Mutating a minibinder against an IS110-like transposase domain

The target, an IS110-like transposase N-terminal domain-containing protein from Alphaproteobacteria: MKRVSIIGVDLAKQVFQLHGATAEGEVVFRKKLSRKQFLAFMQMHPGCLVAMEASATSHYWARTLAQIGHEVRLIAPKFVKPYLKNQKNDMADAEAIAEAASRPTMRFVEVKTPQVQQQIR

The 91-residue starting binder: SNLSKEELAAYVDSLEDTYDELMDLIDDIGEEEPGISVDDFVEKVYNLLKSKGNPKLIDILMEAKELANGSWQNAADVLLDFTSAFIKSLQ

The two are predicted to dock like this:
């Protein structure tokens, strides 16, 4: 059976795009999910490596996904760019993110800690 | 609560729509104005929330401003986390 090793996620405005692949790079699934559908899907999915392009909202998602059992990596946009294919399809960004994150020398952005959020009262 | 079951569901739906708009706005600011001041960030978010007529989200925004520590990104993080928690509390 094919086993998902990494999910690349493109945090687009209208729909998130997911590219699930094996350790060898074989596509297992491609999905377009609303933010609500994305959270529900990830809650049901076994914990795995998740890669996202760093943005202002990606830190919130990284912390949220980590709390439900995923290992999250953030990649600066400049390091994703070389993996973008010269194709006009909606899943190209999610695939590029997964591919970039699979490189042994990839440098990841540190996920912000929830220190500010610990002041809940 | 003072709301009927139908009114609460509608309120939650409107909150979720507003939350999506907040994420869009925050991402736009990060792309177009990454050096924005906390005050200007808060003003942009306030204008969105005032247009929705939601005093609870404005209260959350003011708390996020207090916790910003000079960083609009910190304010954005608090805003998103506290709004998400509020929506969950109404399930």
């Amino acid at each position: 059976m094919k086993r998902v090793s990494i999910i690349g996620v493109d945090l687009a405005k209208q729909v998130f795009q997911l590219h699930g692949a094996t350790a060898e790079g074989e596509v297992v699934f491609r999905k377009k999910l609303s933010r609500k559908q994305f959270l529900a899907f990830m809650q049901m999915h076994p914990g795995c490596l998740v890669a996202m392009e760093a943005s202002a909202t990606s830190h919130y998602w990284a912390r949220t996904l980590a709390q439900i059992g995923h290992e999250v990596r953030l990649i600066a946009p400049k390091f994703v760019k070389p993996y973008l294919k010269n194709q006009k399809n909606d899943m190209a960004d999610a695939e590029a993110i997964a591919e970039a994150a699979s490189r042994p020398t990839m440098r990841f952005v540190e996920v912000k800690t929830p220190q500010v959020q610990q002041q809940i009262r | 609560s003072n709301l009927s079951k139908e009114e609460l569901a509608a309120y939650v739906d409107s909150l979720e729509d507003t939350y999506d708009e907040l994420m869009d706005l925050i991402d736009d600011i990060g792309e177009e104005e990454p050096g924005i001041s906390v005050d200007d960030f808060v003003e942009k978010v306030y204008n969105l929330l005032k247009s929705k007529g939601n005093p609870k989200l404005i209260d959350i925004l003011m708390e996020a401003k207090e916790l910003a520590n000079g960083s609009w990104q910190n304010a954005a993080d608090v805003l998103l986390d506290f709004t998400s928690a509020f929506i969950k509390s109404l399930q």

The target site combined a largely nonpolar patch (Ala56, Thr57, Tyr60 and Trp61) with positive charges at Lys13, Arg35, Lys36, Arg63 and Lys112. The binder met it with helices 1 and 4. All structures and effects here were computed, with each design judged at its predicted interface; nothing was measured. Each design was made from, and compared with, the incumbent, the best design up to that point.

Design 1. D77N raised predicted affinity greatly and became the incumbent. In helix 4, the binder's Asp77 had formed salt bridges with target Arg63 and Lys112. The neutral amide hydrogen-bonded to Arg63 instead and rested against both it and target Pro114. Binder Asp27 and Asn74 also gained hydrogen bonds to the target backbone, at Ala56 and Gln115 respectively. A closer fit apparently outweighed the lost charge pairing.

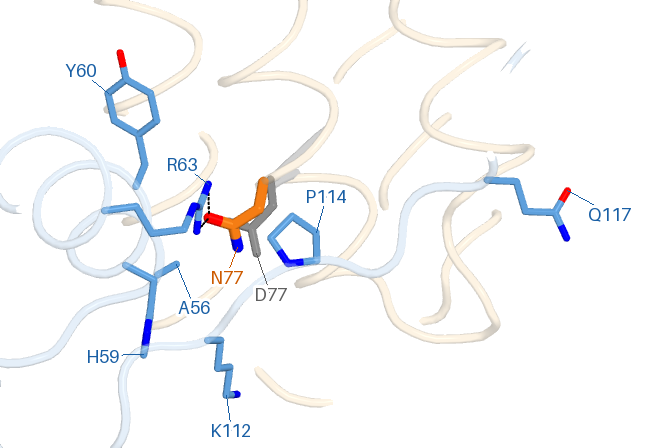
D77N near target Arg63, Lys112 and Pro114, with the old side chain in gray, the new one in orange and target residues in blue. These views use one predicted model apiece and draw its polar contacts as dashes; the text goes by what most predictions agree on, which may be fewer bonds.

Design 2. N77S was predicted to bind more weakly and was dropped. Serine still touched target Pro114 but neither bonded to nor leaned on target Arg63, probably because it was too short.

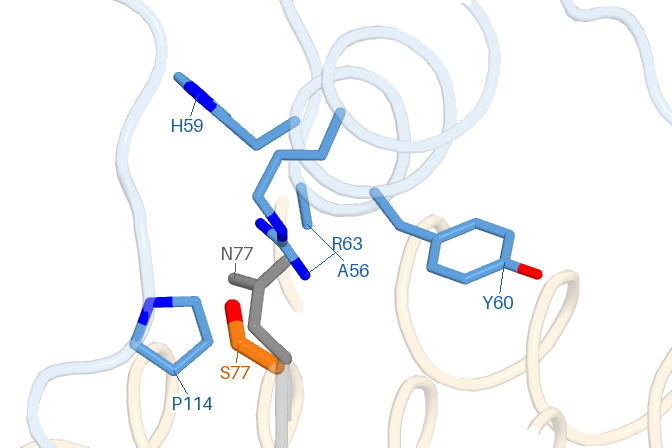
N77S with target Tyr60, Arg63 and Pro114.

Design 3. With I26P/E63R/L80N, predicted affinity fell sharply, and the complex could not be modelled reliably. Binder Ile26 had sat against target Ala56 and Thr57, and binder Leu80 against target Thr57 and Tyr60; the binder's Glu63 had no consistent partner. Proline may have disrupted helix 1, and asparagine may have suited the nonpolar patch poorly, but the effects could not be separated.

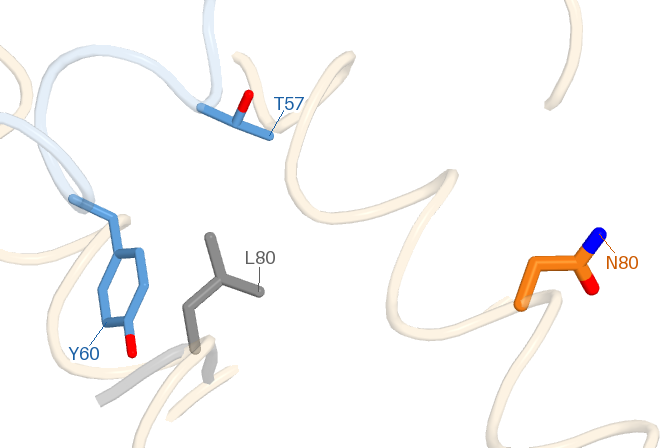
L80N, laid onto the incumbent's pose, with target Thr57 and Tyr60.

Design 4. D81E caused a large fall in predicted affinity. Glutamate preserved this helix 4 position's salt bridge to target Arg63 and added contact with target Tyr60, but binder Ile26 and Trp72 both came away from target Ala56. The extra methylene may have shifted how the helices sat.

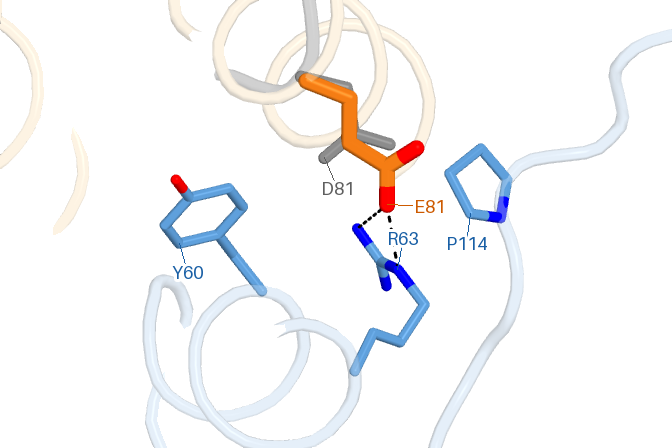
D81E with target Tyr60, Arg63 and Pro114.

Design 5. M23Q was predicted to bind far more weakly, with no dependable placement on the target. From helix 1, the binder's Met23 had nestled among target Arg35, Thr57, Tyr60 and Trp61. Glutamine has similar reach, so burying its polar amide was the likely problem.

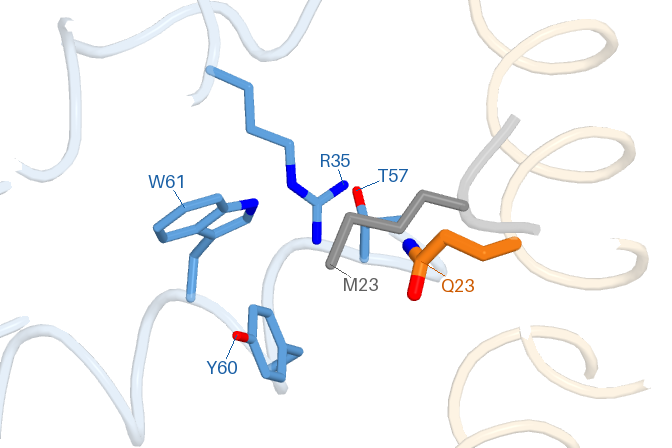
M23Q with target Arg35, Thr57, Tyr60 and Trp61.

Design 6. S84N lowered predicted affinity. The binder's Ser84, in helix 4, had lain against target Tyr60 and hydrogen-bonded to it, whereas asparagine only grazed it. Binder Asn77 also stopped leaning on target Arg63. The small hydroxyl seemed the better fit beside the ring.

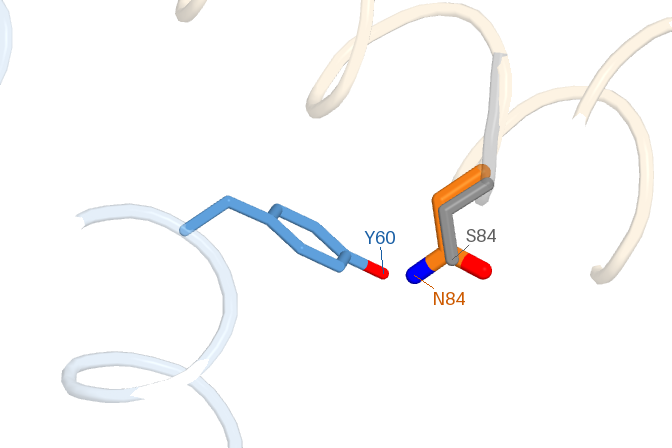
S84N with target Tyr60.

Design 7. N69T was predicted to bind more tightly and became the incumbent. In the loop before helix 4, binder Asn69 had only brushed target Gln115. Threonine made a backbone-to-backbone hydrogen bond with Gln115 and lay against target Gln117, whose backbone now paired with that of binder Leu67. Binder Asn74 settled against Gln115, while Asn77 traded target Arg63 for the backbone of target Ala56. Threonine's β-branch favors an extended chain, which may have helped the backbones align.

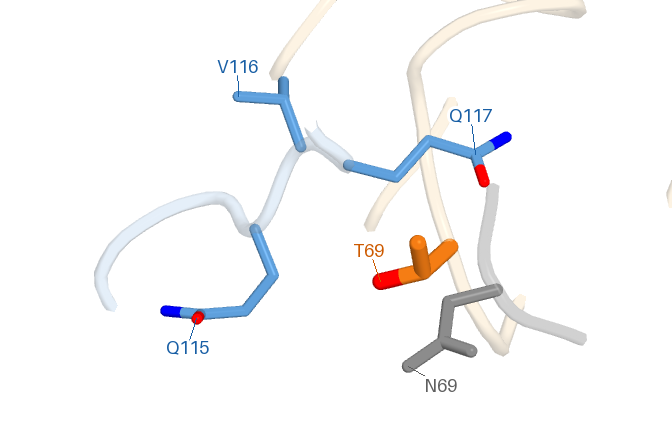
N69T with target Gln115, Val116 and Gln117.

Design 8. M23Y/L67S/L80V reduced predicted affinity greatly and left the binder's position uncertain. The mutations put a rigid ring at Met23, shortened Leu80 beside target Thr57 and Tyr60, and removed the helix 3 leucine that had covered target Val116 and Gln119. Any of these could have spoiled the nonpolar fit.

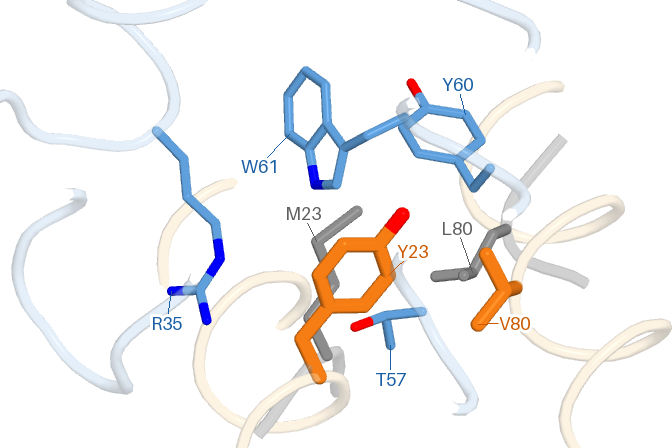
M23Y and L80V with target Arg35, Thr57, Tyr60 and Trp61.

Design 9. For A68H, predicted affinity fell. The binder's loop alanine had lightly touched target Gln115 and Val116, and histidine only skimmed target Gln117. Such faint contacts did not explain the loss.

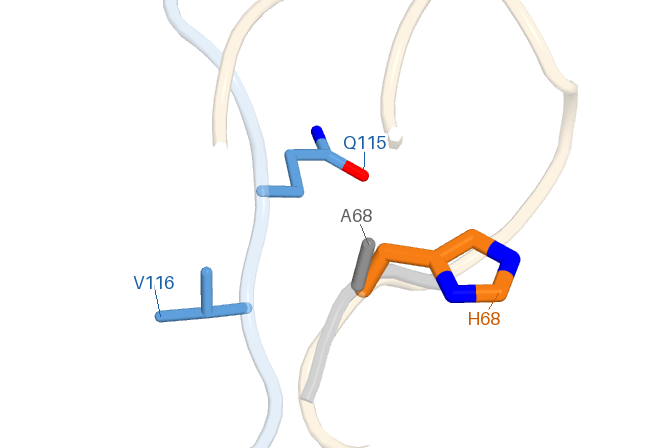
A68H with target Gln115 and Val116.

Design 10. Y19I/M23W/L67S was predicted to bind more weakly. Binder Trp23 kept all of methionine's partners, but Ile19 could not replace tyrosine's hydrogen bond to target Tyr60. Binder Ser67 retained the backbone bond to target Gln117 while losing the side-chain contact with target Val116 and Gln119. Along helix 1, Glu16 switched from target Lys36 to Arg35, which lost its backbone bond with binder Asp20 and its salt bridge with binder Asp24. No single mutation could be blamed.

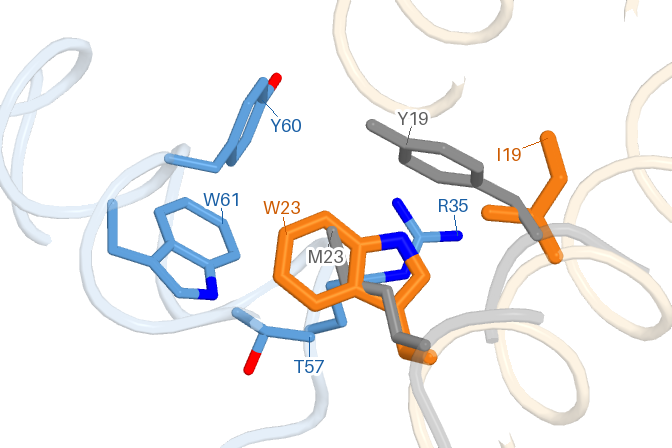
M23W and Y19I with target Arg35, Thr57, Tyr60 and Trp61.

Design 11. Y19Q left predicted affinity about the same, and the incumbent stayed. Glutamine gave up the hydrogen bond to target Tyr60 and scarcely reached it, while binder Asp20 came to rest against target Arg35. The tyrosine's bond therefore appeared dispensable.

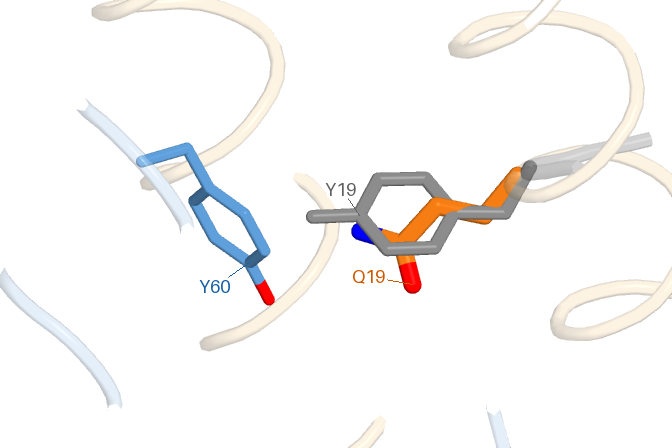
Y19Q with target Tyr60.

Design 12. With D20N/A68V/S84A, predicted affinity dropped steeply, and no trustworthy complex emerged. The mutations removed the charge that paired binder Asp20 with target Arg35, enlarged the loop alanine and deleted the hydroxyl that bonded to target Tyr60. The lost polar contacts were plausible causes, though neither was isolated.

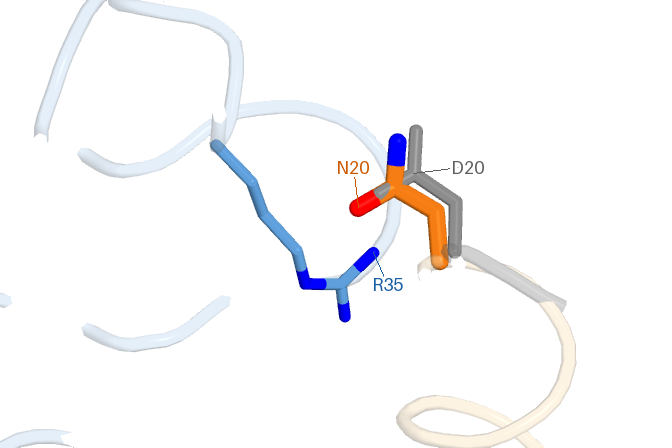
D20N, laid onto the incumbent's pose, with target Arg35.

Design 13. D20I/E66Q/N74E was predicted to bind far more weakly, and its docking was unreliable. Isoleucine could not form Asp20's salt bridge with target Arg35. Binder Glu66 had been only marginally near target Gln117 and Gln119, but binder Asn74 had lain on target Pro114 and Gln115 and bonded to the latter's backbone. The changes at 20 and 74 were thus the likelier culprits.

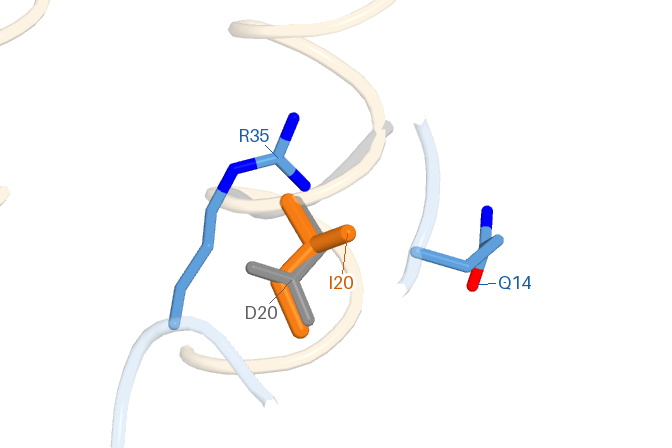
D20I, laid onto the incumbent's pose, with target Gln14 and Arg35.

Design 14. N74D produced a large fall in predicted affinity. Aspartate stayed on target Pro114 but lost target Gln115, including the backbone hydrogen bond. Nearby, binder Asn77 moved from target Ala56 back to Arg63, binder Val78 slid from target Val116 to Pro114, and binder Thr69 reached Val116. The new charge found no partner here, which may have made it costly to bury.

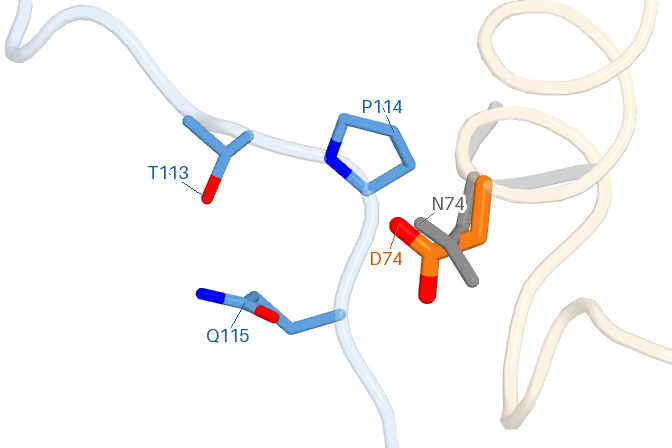
N74D with target Thr113, Pro114 and Gln115.

Design 15. D13N made no appreciable difference to predicted affinity and was not kept. The binder's Asp13, in helix 1, had no regular contact with the target, and asparagine only brushed target Lys36, as might be expected at the rim of the interface.

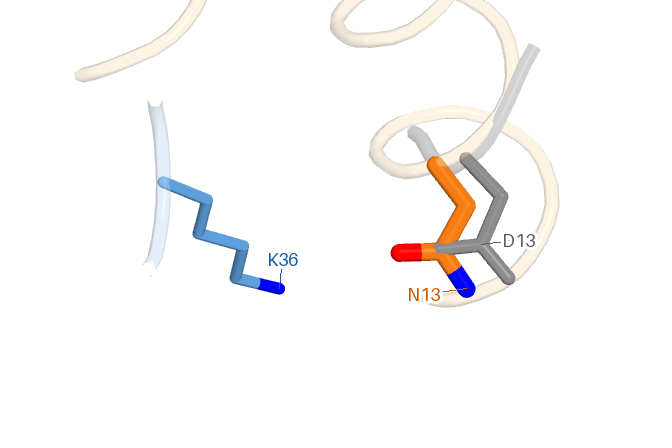
D13N with target Lys36.

Design 16. After I26V, predicted affinity was essentially unchanged, so isoleucine stayed. Valine covered the same target residues, Ala56 and Thr57, and binder Asn77 regained a hydrogen bond to target Arg63. Either branched nonpolar side chain seemed adequate.

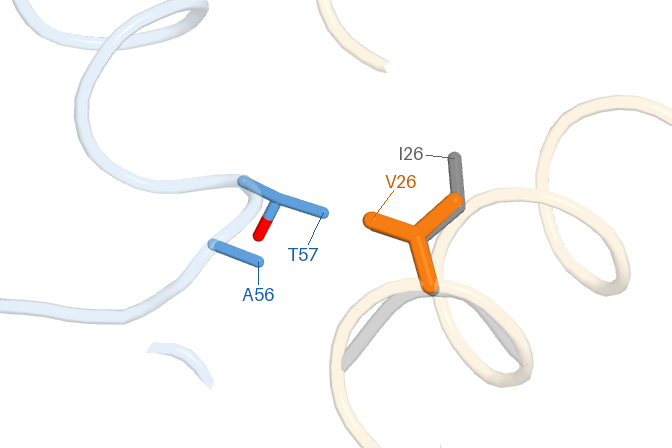
I26V with target Ala56 and Thr57.

Design 17. With D24N/Q73L/N74D, predicted affinity rose, and this design became the incumbent. Binder Asn24 stayed against target Lys13 and replaced a salt bridge to target Arg35 with a hydrogen bond. Where binder Gln73 had made no lasting contact, leucine lay against target Ala56 and Lys112. Binder Asp74 now formed a salt bridge with Lys112 and held on to target Gln115 and its backbone, unlike in design 14. Binder Asn77 and Val78 shifted as they had there, and Asp20 lost its backbone bond to Arg35. Leucine may have positioned the lysine for the aspartate, but neither Q73L nor D24N was tried alone.

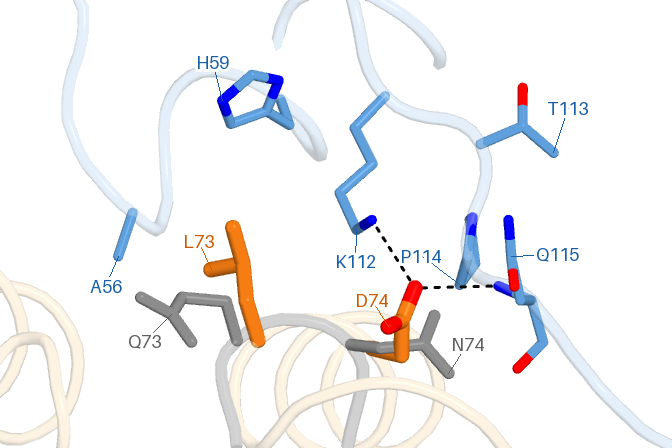
N74D and Q73L with target Ala56, Lys112, Pro114 and Gln115.

Design 18. M23L was predicted to bind far more weakly. Leucine kept target Arg35 and Thr57 but missed target Tyr60 and Trp61. Binder Trp72 also left target Ala56, although Asp20 recovered its backbone bond to Arg35. Being nonpolar was apparently not enough without the reach to meet the aromatic rings.

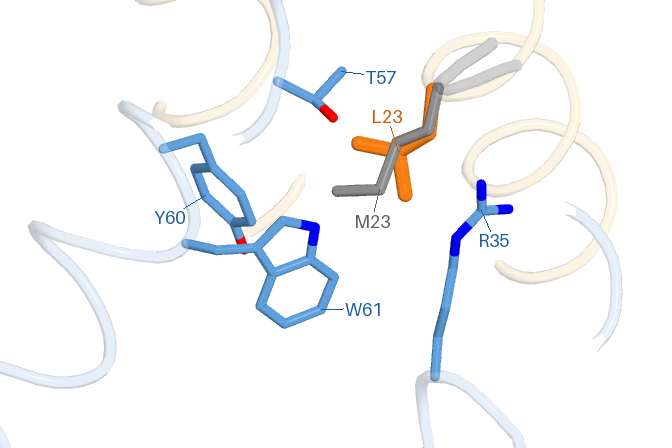
M23L with target Arg35, Thr57, Tyr60 and Trp61.

Design 17 was the best overall, carrying D24N/N69T/Q73L/N74D/D77N. It had a confidently modelled interface and was predicted to bind far more tightly than the starting binder.

Its sequence: SNLSKEELAAYVDSLEDTYDELMNLIDDIGEEEPGISVDDFVEKVYNLLKSKGNPKLIDILMEAKELATGSWLDAANVLLDFTSAFIKSLQ

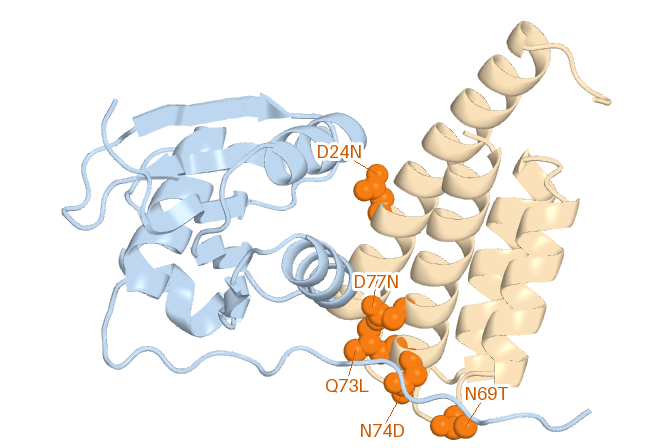
The final complex, with the target in pale blue, the binder in pale orange and side chains that differ from the start as orange spheres.

At the center of this site, the predictions favored a long, flexible, nonpolar side chain at binder position 23, with methionine reaching target Tyr60 and Trp61. Around it, binder Ile26 (or valine), Trp72, Leu73 and Leu80 covered target Ala56, Thr57 and Tyr60, and a small hydroxyl at binder position 84 suited Tyr60. Threonine at binder position 69 was favored, apparently for pairing backbones with target Gln115 to Gln117.

Among the polar contacts, the predictions favored a short acid at binder position 81 and neutral asparagine at 77, both facing target Arg63. Binder Asp20 paired with target Arg35, Asp27 bonded around target Thr57 and Asp28 paired with target Lys13, though none was tested alone. Aspartate at binder position 74 was favored only alongside Leu73 and Asn24, where it reached target Lys112. Binder positions 13 and 19 tolerated neutral amides.

The predictions argued against glutamine or leucine at binder position 23, histidine at 68, an unpaired acid at 74, serine at 77, glutamate at 81 and asparagine at 84. Despite the site's many positive charges, they favored acids selectively, and a salt bridge did not guarantee a better fit.